# Reshaping a helical minibinder against pea Pi176

The target is disease resistance response protein Pi176 from Pisum sativum: MGVFNVEDEITSVVAPAILYKALVTDADTLTPKVIDAIKSIEIVEGNGGAGTIKKLTFVEDGETKHVLHKVELVDVANLAYNYSIVGGVGFPDTVEKISFEAKLSAGPNGGSIAKLSVKYYTKGDAAAPTEEQLKSDKAKGDGLFKALERYCLAHPDYN

The starting binder has 63 residues: SEVEEILEAIRKIRRKARKLVSELLREAEDDGDEKKADEVYDAYREFFSRMNELMAFIRANSQ

Structure prediction before any mutation:
Amino acid sequence: MGVFNVEDEITSVVAPAILYKALVTDADTLTPKVIDAIKSIEIVEGNGGAGTIKKLTFVEDGETKHVLHKVELVDVANLAYNYSIVGGVGFPDTVEKISFEAKLSAGPNGGSIAKLSVKYYTKGDAAAPTEEQLKSDKAKGDGLFKALERYCLAHPDYN
Amino acid sequence: SEVEEILEAIRKIRRKARKLVSELLREAEDDGDEKKADEVYDAYREFFSRMNELMAFIRANSQ
């Protein structure tokens, strides 16, 4: 089993607590509103905390698909959120688990810094994720981030 | 100091720009004009990013 770690840092114009609220606390209701392709995010097991299983239903290439996320950590006080992809489409046979660790903090010049760590747990001696796969996955995450950040900007009364 | 005054002026411009951007994004949302919303948002993200870079350079070179 190999573990391949990718780290990223994204700045935001939005203050950390508000950004965390949009990306984590309210994500299940906001994300389907701001991204047409995402139809729903539903809790299928648990209460929203660690151990919760969420089913994300989306349309890709005209087909309805889903992915299962397991919540690993919700830490509002430290603005941290961890989850893993544990099932659904697009989970390649070569990958056992993909985990995400995110933390927000205040930027030195205002706004927020979001730090993301993504770990790909591969089966046996399977190869590392390709550059193309990593780029594609980053684009999807960036798209979600931008949609929710834009929502915050359009709604300055959102607390 | 002059450096601190310049940095504060930049922050004020960002706050004023953000307020206008918020109004434009809300209007685009109300109109269902996704293209306008994307264009305004992308422009502001780039502006914010470049202003933060400039502020960091100013601080680093004023010590």

The site combines a helical stretch of the target, including K146, E149, R150, L153 and A154, with strand and loop residues around T11, V13, P108 and N109. Two binder helices cover it, with L25 and Y41 resting against the target helix. All structures and binding outcomes here are computed, not measured. Each round modifies the template, meaning the best design so far.

## Round 1: R45V and F48H

Binder R45 forms a salt bridge with target E149 and hydrogen-bonds to the backbone of target T11, while F48 rests on target V13. The variant is predicted to bind worse than the template. H48 keeps its neighbour, but V45 makes no lasting contact. Losing arginine's polar links is a plausible cause, though neither substitution is isolated.

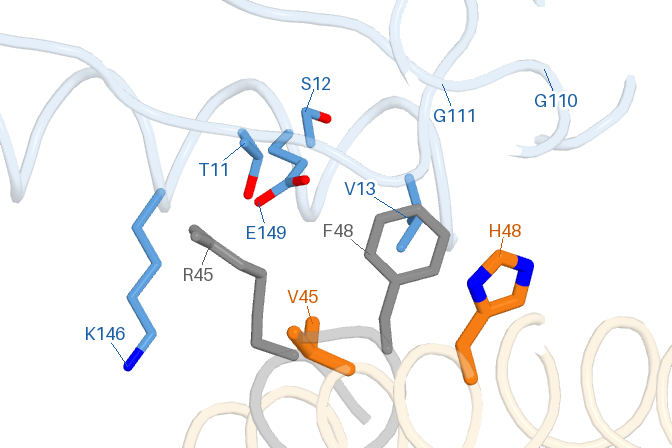
R45V and F48H near target T11, V13 and E149, with old side chains gray, new ones orange and target residues blue. Dashes in these pictures mark polar contacts in a single prediction; the text follows the consensus of the predictions, so the two can differ.

## Round 2: A37D and R59Y

Binder A37 lies against target R150, and R59 hydrogen-bonds to target N109. Predicted binding deteriorates sharply. The binder has no reliable placement, so contacts cannot tell us which substitution is responsible.

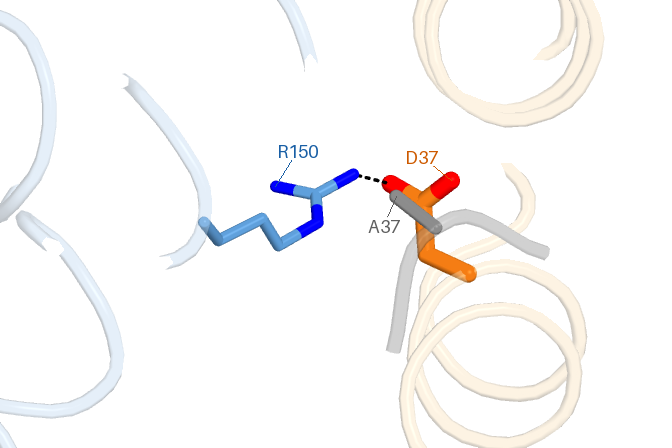
A37D beside target R150.

## Round 3: R14M

On the binder's first helix, R14 hydrogen-bonds to the backbone of target N109. Against the template, modelled binding is stronger, and R14M is carried forward. Methionine packs against that same asparagine, and binder N52 gains contact with target P108. A flexible, uncharged side chain may settle against this loop more easily.

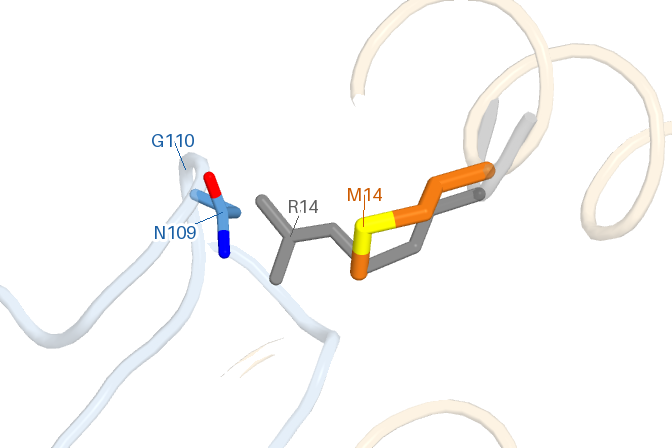
R14M beside target N109 and G110.

## Round 4: S22Q

Binder S22 hydrogen-bonds to the backbone of target L153 and touches target P156. The S22Q sequence is predicted to bind more loosely. Glutamine touches both residues but loses the hydrogen bond, and binder Y41 comes off target L153. Serine's short reach probably suits this close approach.

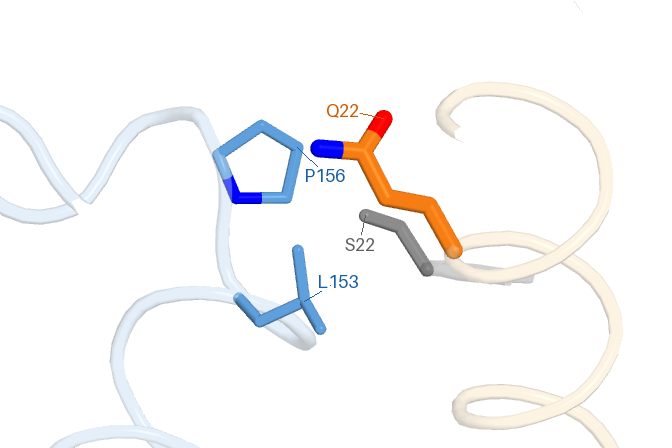
S22Q with target L153 and P156.

## Round 5: R26Y and E34T

In the current template, R26 hydrogen-bonds to the backbone of target A154, and E34 pairs with target R150. The computed result is a loss in binding. Y26 leans on target H155, while T34 has no stable partner. The ring contact may not repay two lost polar interactions, whose costs cannot be separated here.

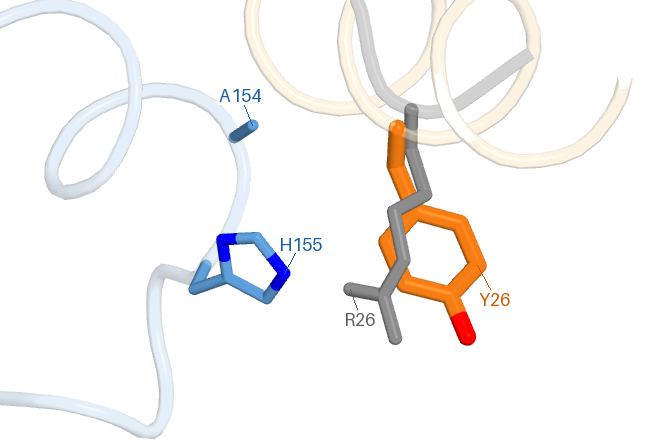
R26Y with target A154 and H155.

## Round 6: V3A and D42N

Binder V3 has no persistent target contact, whereas D42, on the second helix, forms a salt bridge with target K146. The pair is beneficial for predicted binding and joins the template. A3 stays off the interface, and N42 only grazes the lysine. Target R150 gains a salt bridge with binder E29 and loses one with D38. These contacts do not readily explain the gain.

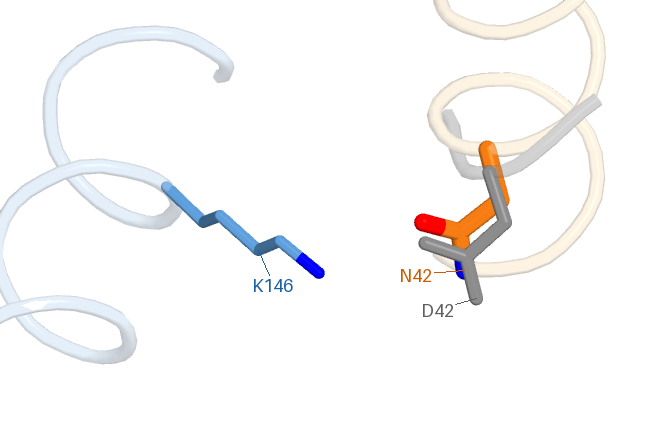
D42N beside target K146.

## Round 7: F48Y, E53S and M55Q

Binder F48 touches target V13 and N109, M55 also touches that asparagine, and E53 has no regular partner. The modelled interface binds slightly better, so all three are kept. Y48 spreads across target T11 to V13 and hydrogen-bonds to the backbones of target S12 and P108. Q55 hydrogen-bonds to target N109, while S53 stays free. The added bonds may help, but the credit cannot be divided.

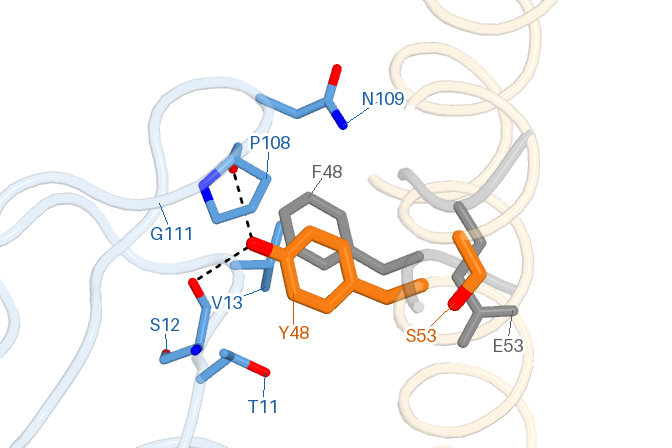
F48Y and E53S, with target S12, V13, P108 and N109.

## Round 8: Y48N and S53E

These substitutions replace binder Y48, with its two backbone hydrogen bonds, and restore glutamate at noncontacting position 53. Predicted binding improves slightly, making this the template. N48 simply packs against target V13, and E53 still lacks a partner. The tyrosine's bonds therefore seem dispensable, although the contacts leave the small gain unexplained.

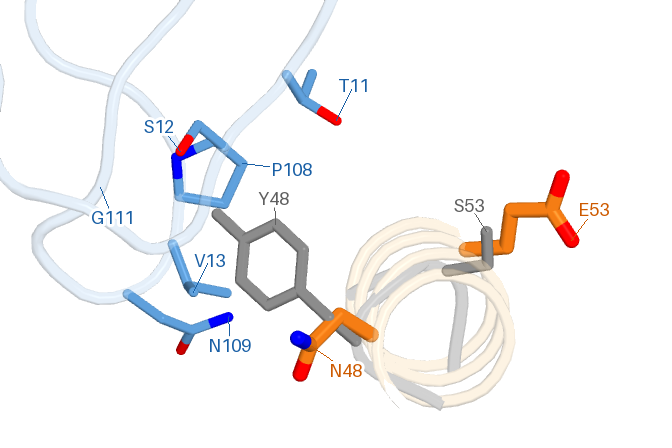
Y48N and S53E, with target S12, V13, P108 and N109.

## Round 9: K19A, L25A and R45V

Binder K19 makes no sustained contact, L25 nestles among target R150, L153 and A154, and R45 links target T11 and E149. Compared with the template, expected binding is far weaker, and no trustworthy binding arrangement emerges. Shortening both L25 and R45 plausibly removes support from both helices at once.

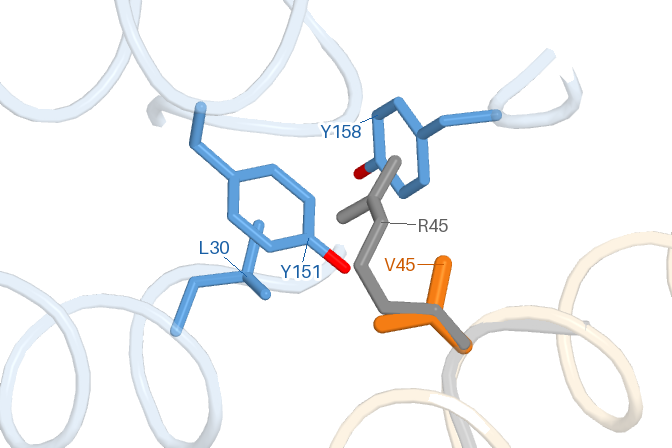
R45V, with the previous binder overlaid on the new pose, near target L30, Y151 and Y158.

## Round 10: R45I and Q55M

Binder R45 holds target T11 and E149, and Q55 hydrogen-bonds to target N109. This sequence is predicted to bind about as tightly, and the template stays. I45 finds target V13, while M55 only brushes the asparagine. Isoleucine's hydrophobic packing may offset the lost polar links, so the salt bridge appears replaceable.

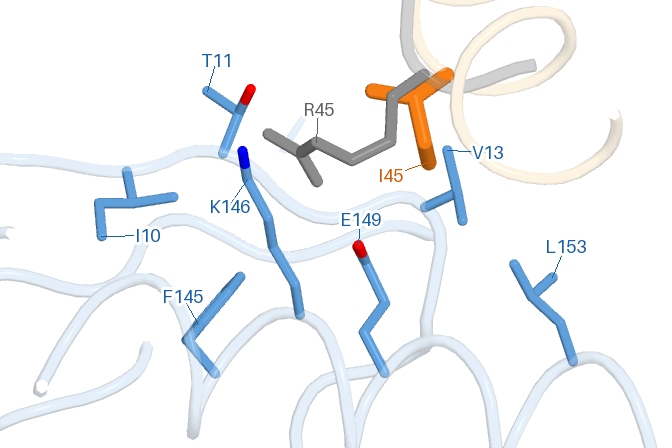
R45I among target T11, V13, F145 and E149.

## Round 11: L25T and N52L

Binder L25 contacts target R150, L153 and A154, while N52 touches target P108 and hydrogen-bonds to target N109. The result is a large loss in computed binding. Neither T25 nor binder Y41 now packs against target L153. L52 keeps the proline contact, but target N109 loses its links to binder positions 14, 52 and 55. Either patch could account for the drop, though round 9 also casts suspicion on shortening L25.

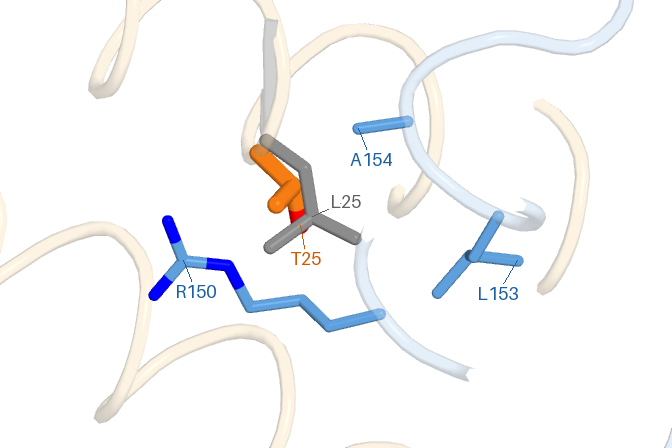
L25T with target R150, L153 and A154.

## Round 12: R45K and N52T

Binder R45 spans target T11 and E149, and N52 spans target P108 and N109. For predicted binding the pair is essentially inconsequential, and it is not adopted. Lysine reproduces both of arginine's polar links. T52 loses its hydrogen bond to target N109, but binder R11 gains one, perhaps compensating.

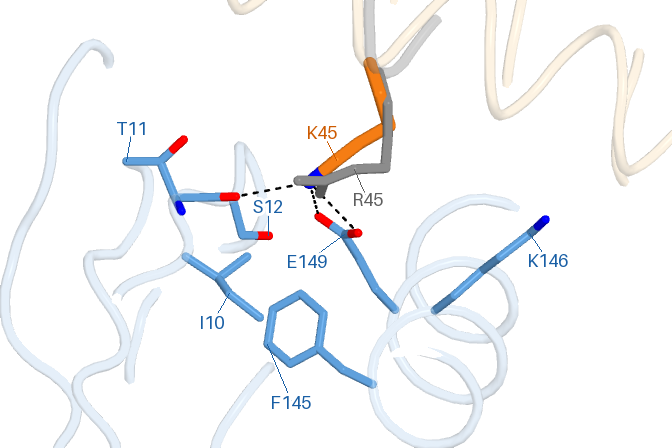
R45K with target T11, K146 and E149.

## Round 13: R11Y and N48V

Binder R11 skims target N109, and N48 sits on target V13. The modelled interface binds much as before, leaving the template unchanged. Y11 packs against the asparagine, and V48 retains its neighbour. Position 48 appears to accept quite different side chains.

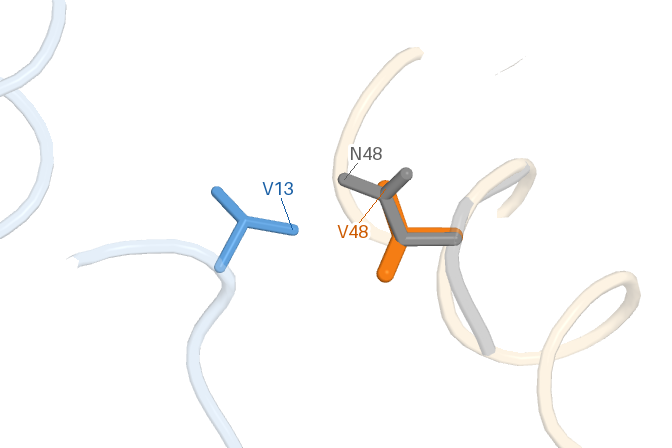
N48V beside target V13.

## Round 14: A3V and R45V

Binder A3 lies off the interface, while R45 engages target T11 and E149. Predicted binding deteriorates, so the template stands. V3 makes no lasting contact, and V45 scarcely reaches the glutamate. Valine seems to offer neither lysine's polar links nor isoleucine's packing, though a contribution from position 3 remains possible.

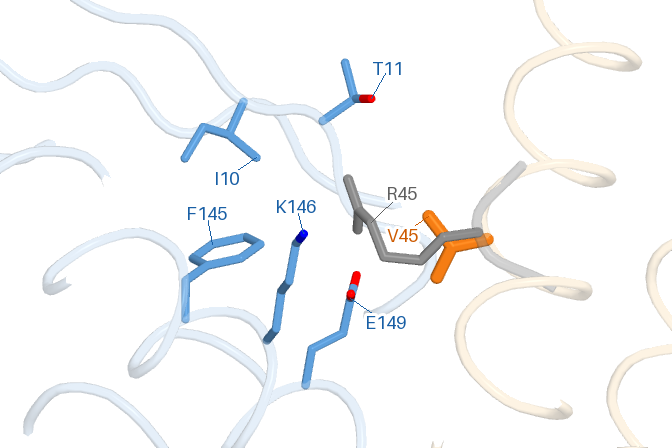
R45V with target T11, F145 and E149.

## The final design and what Pi176 wants

The best design comes from round 8, carries V3A, R14M, D42N, F48N and M55Q, and is predicted to bind far better than the start: SEAEEILEAIRKIMRKARKLVSELLREAEDDGDEKKADEVYNAYREFNSRMNELQAFIRANSQ

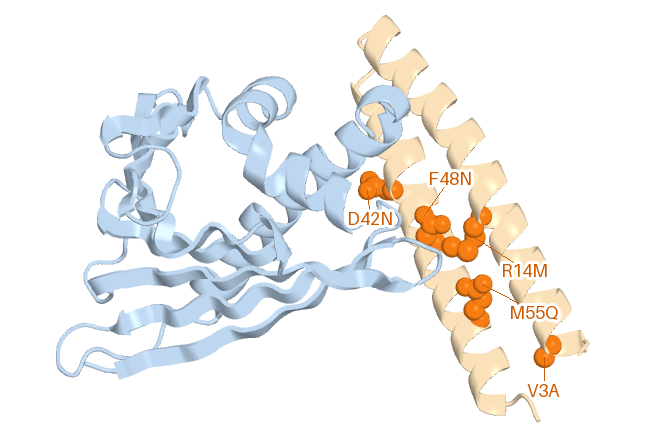
The final complex, with the target pale blue, the binder pale orange and side chains that differ from the start as orange spheres.

The predictions favor hydrophobic cover over target L153 and V13, supplied by binder L25, Y41, Y44 and R18, although only L25 among these is varied here. Around that core they favor a small hydrogen-bonding serine at 22 and, less certainly, glutamate at 34 facing target R150. Binder position 45 suits arginine or lysine reaching target T11 and E149, with isoleucine a possible alternative.

Near target P108 and N109, the predictions favor methionine at binder position 14. Amides at 52 and 55 supply hydrogen bonds but appear replaceable, and position 48 is permissive. Glutamine at 22 is best avoided. So are shorter residues at 25, valine at 45, and the pairs A37D with R59Y and R26Y with E34T, although that evidence comes entirely from combined substitutions.